Designing a nanobody against an mRNA interferase

The target is an mRNA interferase from unclassified Mycoplasmatales: MTEKLIRRGEVFWVDLPDSKGRELKEIHPCLVISNDRQNLFSPLITVMPITSLKAGDKIFPFQIFIQLKKESVILVDQIQTIDREKFLDRIAKVSEEIMEKVEKSLHITLSLKN

The starting nanobody, numbered sequentially: QVKLEESGGGLVQAGGSLRLSCAASGRTFGNDNGGWFRQTPGKERELVAAILGITGSTHYADSVKGRFTISRDNAKSTVYLQMNSLKPEDTAVYYCAADSEEEDAVYWGPGTQVTVSS

Backbone model:
């Protein structure tokens, strides 16, 4: 349960800290984007949060659509580094196509050279 | 080429201690990350303890914190896991792993059985 392996491209429930540090913790689905060598040994894992789409929502160019239980988007611009002990159950593994879109969006968001 | 070999496993009574060793051949552990993982039948392999590269920083699974200690001896190219206050739930095959930055690869040992009787 708490000591499972964490792999790039997997979606987990993650106990994310409140950005203000005062509120009750919120459990969110998150996509793992750190490489698997880091994921094996590091206490810290890099993720992107996933949020549900509401009726009428527009997907911004840097957001990536994903179908979980609900229609959702990966928030590529909200990269976080989270202690591996905050990871709960694995929900899904995204397709290679989705990971390619995430990687492309990262290049744009972070102004990376090819 | 890098080979890892675990030793020190066996049968022990609850409350007892064991010390696992992981010897590397073909290179030193030096600045490479090292770790101990364990697996029970029907479950995924899980991280137990890691010792990070150059810094030597350590971290542990919550289930073993305070009872297990990872260490390394670079002169012997060896990583250790001291396991104290063993419990039946610690029963598993224990695997050593090393992350070789130079070869851009993770190496695994064949595993050693640890069995804790009540």
């Amino acid at each position: 349960m708490t000591e499972k392996l964490i792999r790039r491209g997997e979606v987990f429930w993650v106990d994310l800290p409140d950005s203000k540090g005062r509120e009750l913790k919120e459990i969110h689905p998150c996509l793992v984007i750190s490489n698997d060598r880091q994921n094996l040994f590091s206490p810290l894992i890099t993720v992107m949060p996933i949020t549900s789409l509401k009726a009428g929502d527009k997907i911004f160019p840097f957001q990536i659509f994903i179908q979980l239980k609900k229609e959702s988007v990966i928030l590529v611009d909200q990269i976080q580094t989270i202690d591996r002990e905050k990871f709960l159950d694995r929900i899904a593994k995204v397709s290679e196509e989705i990971m390619e879109k995430v990687e492309k969006s990262l290049h744009i968001t972070l102004s990376l050279k090819n | 080429q890098v080979k890892l070999e675990e030793s020190g496993g066996g049968l022990v009574q609850a409350g007892g201690s064991l010390r696992l060793s992981c010897a590397a051949s073909g290179r030193t552990f030096g600045n490479d990350n090292g770790g101990w993982f364990r697996q029970t039948p029907g479950k995924e392999r899980e991280l137990v303890a890691a010792i990070l590269g150059i810094t030597g920083s350590t971290h542990y699974a919550d289930s073993v914190k305070g009872r297990f200690t990872i260490s390394r001896d670079n002169a012997k190219s060896t990583v250790y896991l001291q396991m104290n206050s063993l419990k039946p739930e610690d029963t598993a095959v224990y695997y050593c792993a090393a992350d070789s930055e130079e070869e851009d690869a993770v190496y695994w040992g064949p595993g050693t059985q640890v069995t804790v009787s009540s």

All structures and binding outcomes here are computed predictions, with no experiments behind them.

Round 1. Does binding get worse or better with G34→M in the binder's CDR1?

Prediction: Most likely neither. Methionine only grazes target F41, as glycine does. Binder V106 gains contact with that ring while binder A50 loses it. The starting design remains the incumbent.

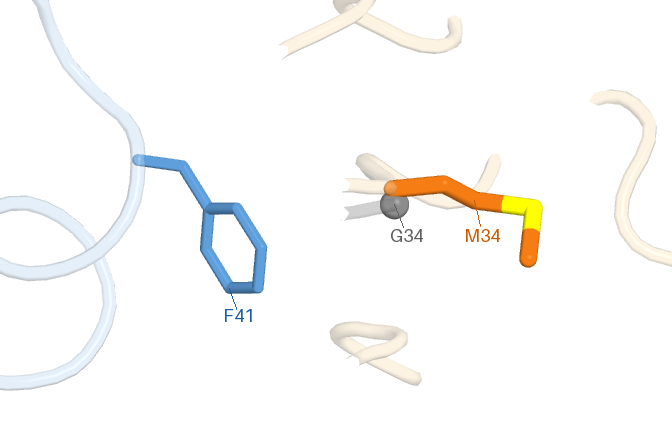
G34→M beside target F41, with the old side chain gray, the new one orange and target residues blue. These views use one predicted model apiece and draw its polar contacts as dashes; the description keeps to bonds found in a majority of the models.

Round 2. How would you describe the impact of D99→Y and A105→F, both in CDR3?

Prediction: Negative, most likely. D99 forms a salt bridge with target R37 and touches target F41, while A105 has no steady contact. The variant cannot be placed reliably and is dropped. Losing the charge pair is a plausible cause, though neither swap is isolated.

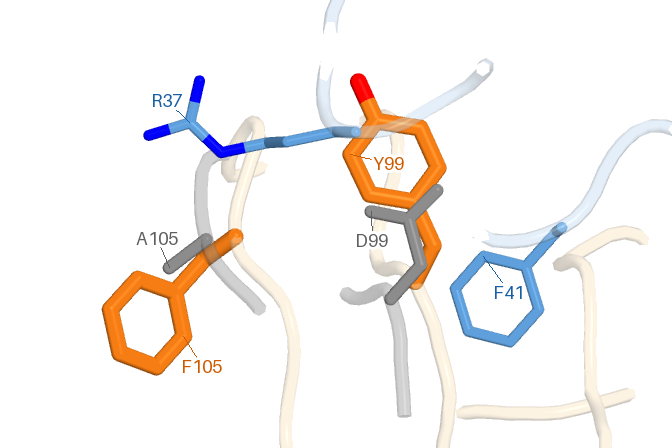
D99→Y and A105→F with target R37 and F41.

Round 3. After G35→L in CDR1 and A105→Y in CDR3, does the binder attach better?

Prediction: No, much less well. G35 only brushes target F41, and the variant has no dependable binding position. Leucine may crowd a tight spot, but the tyrosine could also be responsible. The incumbent stays.

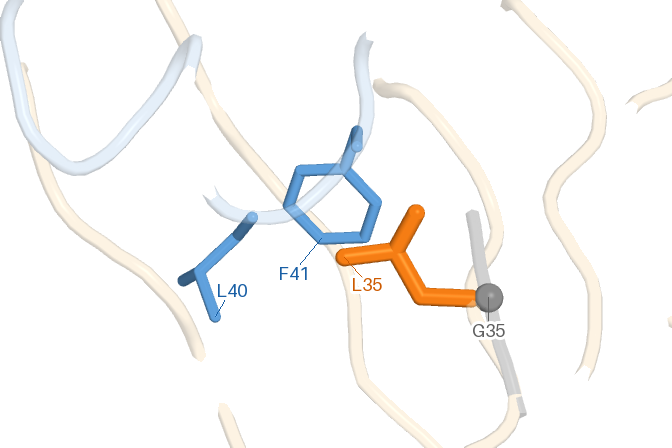
G35→L, laid onto the earlier design's pose, with target L40 and F41.

Round 4. With A105→V and V106→I in CDR3, is binding stronger or weaker?

Prediction: Neither; about equal. V105 just reaches target R37. I106 keeps valine's contact with target L40 and adds R37. This edge seems to accept slightly larger hydrophobic groups without rewarding them, so neither swap is kept.

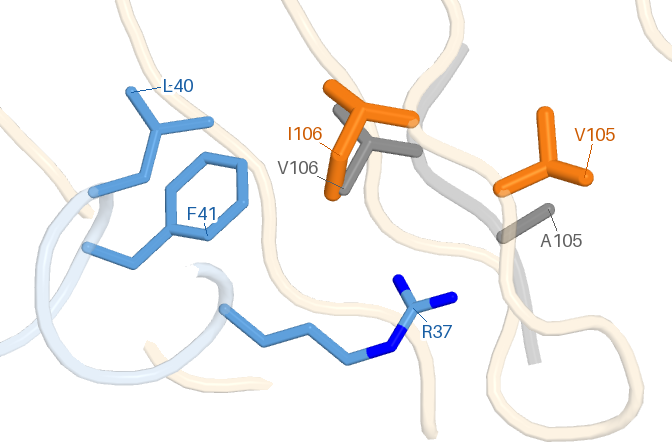
V106→I and A105→V with target R37, L40 and F41.

Round 5. Does binding get worse or better with N33→Y in CDR1 and E101→H in CDR3?

Prediction: Worse, most likely. N33 rests against target F41, and E101 skims target R37. The variant's placement is uncertain, and it is discarded. Tyrosine may be too bulky here, but the two effects cannot be separated.

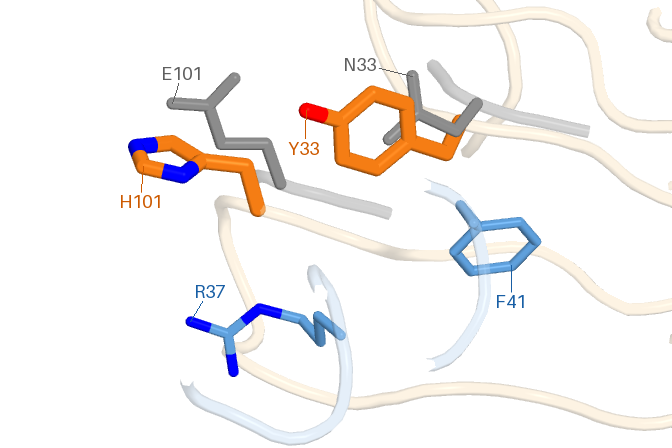
N33→Y and E101→H with target R37 and F41.

Round 6. What is the impact of N33→I in CDR1 together with H59→I in CDR2?

Prediction: Strongly negative, most likely. N33 touches target F41 and H59 touches target P43. With branched hydrophobic groups replacing both polar residues, no reliable arrangement emerges. Either swap could be the cause, and the incumbent holds.

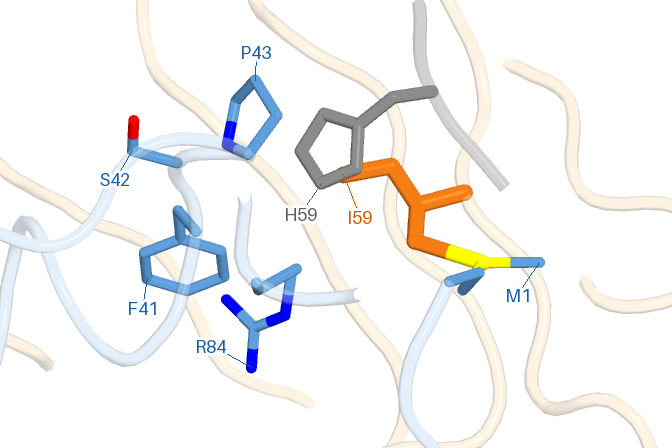
H59→I with target M1, F41, S42, P43 and R84.

Round 7. After D99→L alone in CDR3, does the binder attach better?

Prediction: No, far less well. Leucine resembles aspartate in shape but cannot form its salt bridge with target R37, and the complex becomes poorly defined. The charge appears important, and D99 stays.

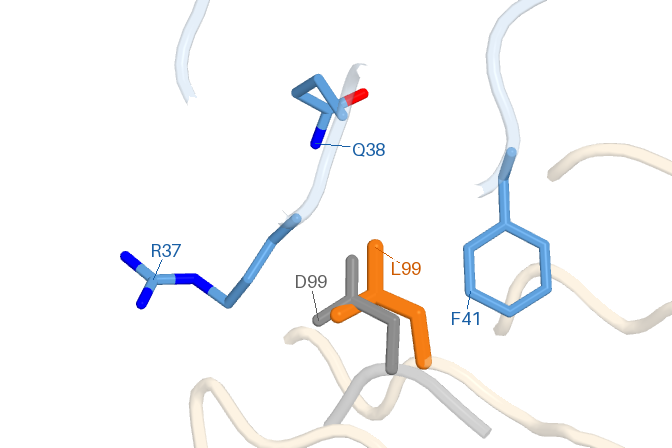
D99→L with target R37, Q38 and F41.

Round 8. With A105→L in CDR3, is binding stronger or weaker?

Prediction: Neither; about equal. Alanine has no lasting contact, and leucine merely brushes target R37. The position probably lies too far out to contribute much. The starting design is still the incumbent.

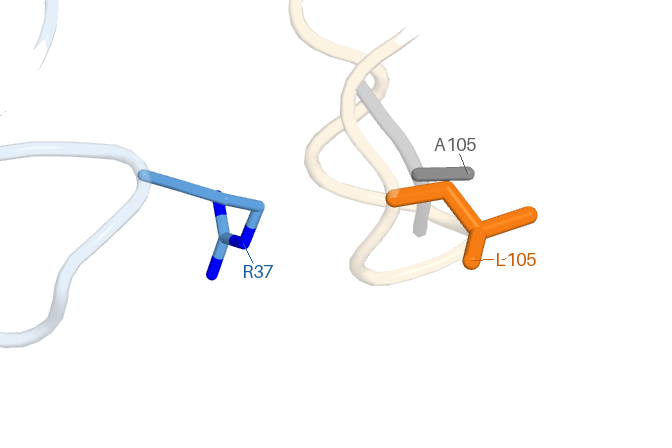
A105→L beside target R37.

Round 9. Does binding get worse or better with L52→Q in CDR2?

Prediction: Better, most likely. Leucine lies against target F41, whereas glutamine hydrogen-bonds to that residue's backbone. Binder V106 also gains contact with F41. A polar group seems to suit this spot, where the target's helix gives way to a loop. This variant becomes the incumbent.

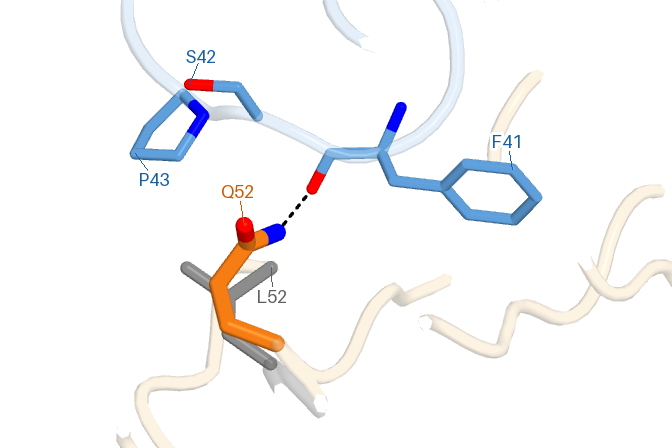
L52→Q with target F41, S42 and P43.

Round 10. How would you describe the impact of D104→Y in CDR3?

Prediction: Negligible, most likely. A salt bridge to target R37 gives way to a tyrosine lying against the same arginine. The ring contact may compensate for the lost charge, especially with D99 still present. The swap is not adopted.

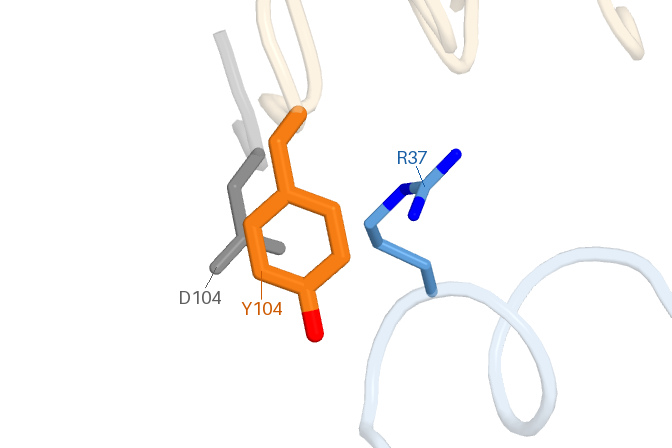
D104→Y beside target R37.

Round 11. After G34→N in CDR1, does the binder attach better?

Prediction: No, less well. Asparagine, like glycine, hardly reaches target F41, but binder framework residues L47, A61 and S63 lose their contacts with target E3. Those losses may matter, though the local contacts do not explain them, and the larger methionine was tolerated. G34 stays.

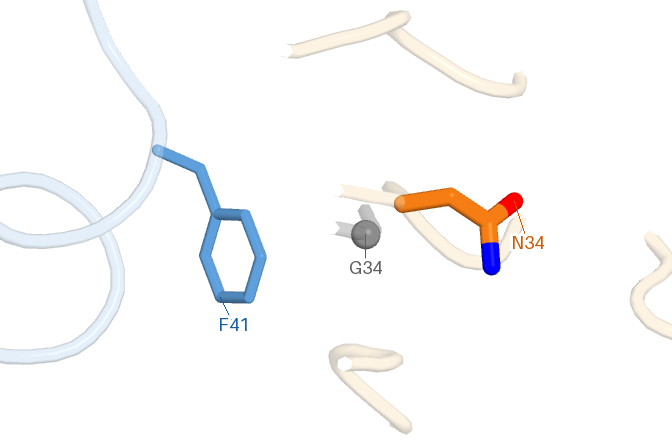
G34→N beside target F41.

Round 12. With N33→L in CDR1, is binding stronger or weaker?

Prediction: Much weaker. Asparagine sits against target F41, but with leucine the binder finds no convincing placement, so the incumbent stands. This single swap, consistent with the tyrosine and isoleucine pairs, suggests that position 33 accommodates hydrophobic bulk poorly despite the neighboring ring.

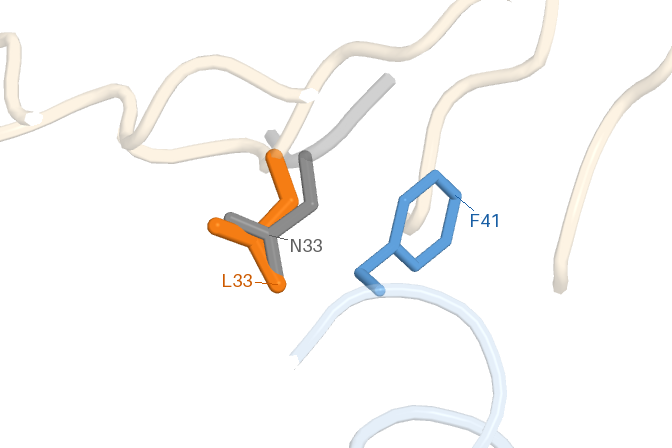
N33→L beside target F41.

Round 13. Does binding get worse or better with H59→R in CDR2?

Prediction: Worse, most likely. Histidine touches target S42 and P43. Arginine keeps the P43 contact, forms a salt bridge with target E3 and hydrogen-bonds to the backbone of target F41 and S42. However, it brings positive charge against target R84, and binder A61 and S63 lose their hold on E3. These costs seem to outweigh the new bonds, so H59 remains.

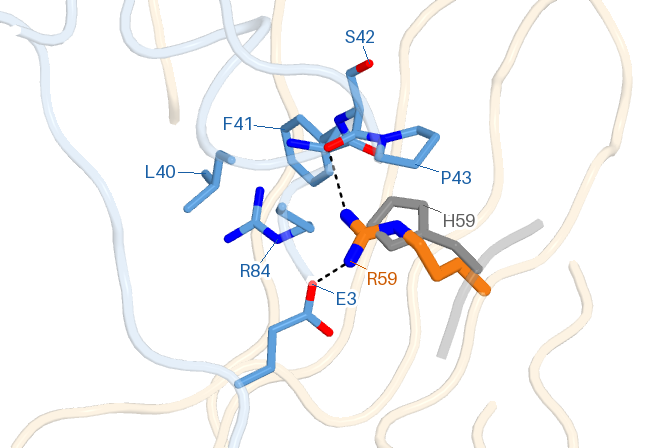
H59→R with target E3, L40, F41, S42, P43 and R84.

Round 14. What is the impact of N33→G in CDR1 together with E103→D in CDR3?

Prediction: Positive, most likely. Position 33 now only grazes target F41, and neither acid at 103 makes steady contact. Binder Q52 gives up its backbone hydrogen bond to F41 and settles against target S42, while binder H59 reaches target R84. Glycine may let the loops seat more comfortably, but neither swap can take sole credit. Both join Q52 in the new incumbent.

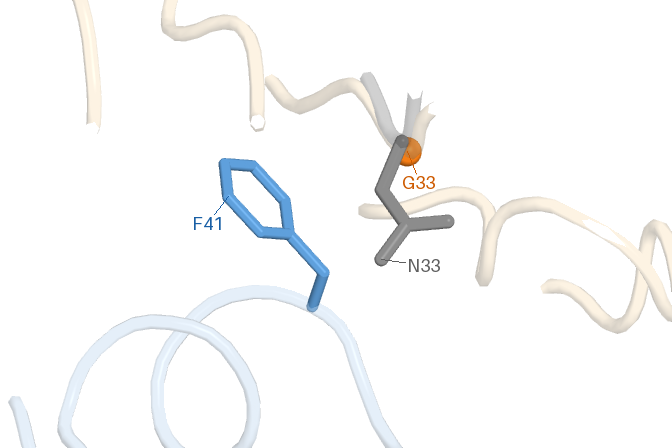
N33→G beside target F41.

Round 15. After D99→Y alone in CDR3, does the binder attach better?

Prediction: No, far less well. Tyrosine still touches target R37 and F41, but the salt bridge disappears. Binder D104 loses its own bridge to R37, V106 loses contact with that arginine, and Q52 leaves target P43. Binder D62 also comes near the like-charged target E85. As with leucine, bulk seems unable to replace the charge, and the incumbent is retained.

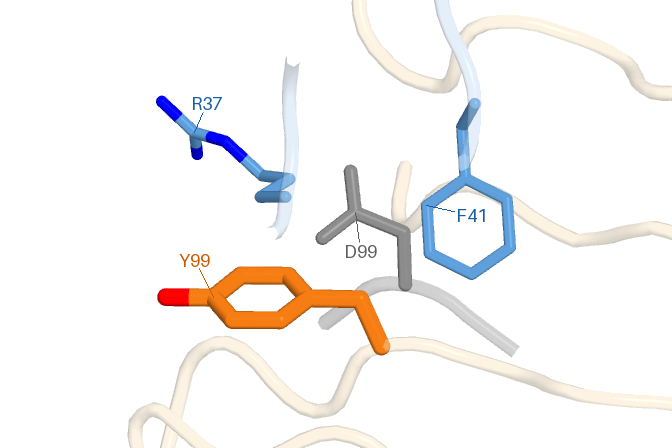
D99→Y with target R37 and F41.

Round 16. With I54→S in CDR2 and E101→P in CDR3, is binding stronger or weaker?

Prediction: Stronger. Neither residue at 54 holds a target contact, and proline skims target R37 just as glutamate does, so contacts do not explain the gain. Proline may stiffen the loop, or serine may suit an exposed site. Both swaps are carried forward.

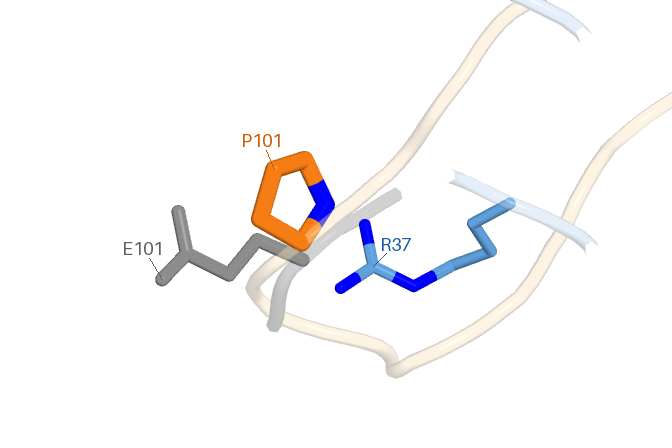
E101→P beside target R37.

The best design overall combines N33→G, L52→Q, I54→S, E101→P and E103→D. It has a confidently modelled interface and is predicted to bind far better than the start.

Its sequence is: QVKLEESGGGLVQAGGSLRLSCAASGRTFGNDGGGWFRQTPGKERELVAAIQGSTGSTHYADSVKGRFTISRDNAKSTVYLQMNSLKPEDTAVYYCAADSPEDDAVYWGPGTQVTVSS

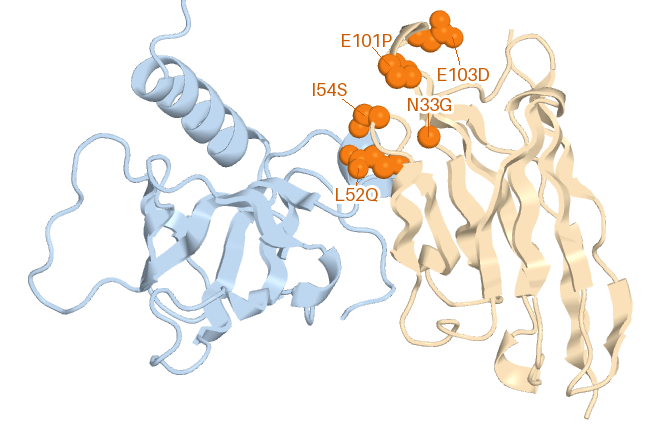
The final complex, with the target pale blue, the binder pale orange and side chains that differ from the start as orange spheres.

What does this target want from a binder? The predictions favor an aspartate at binder position 99 to pair with target R37. Binder D104 forms a second salt bridge there, but tyrosine serves about as well. Target L40 and F41 offer a hydrophobic patch, covered by binder F37, A50, A97, V106 and W108. At the adjoining target loop, the predictions favor polar Q52, which ends up hydrogen-bonded to target S42, and H59, which lies across target F41, S42, P43 and R84.

The binder's framework also carries part of the modelled interface. L47, A61 and S63 hold target E3, and two variants that lose E3 contacts fare worse. Binder E44 and K65 form salt bridges with target R90 and E85, respectively, though these positions are never varied.

In CDR1, the predictions favor keeping positions 33 to 35 small, although methionine is tolerated at 34 and the evidence for glycine at 33 and 35 comes from paired swaps. They argue against hydrophobic bulk at 33, leucine or tyrosine at 99, asparagine at 34 and arginine at 59. Larger aliphatic side chains at 105 and 106 bring no predicted gain.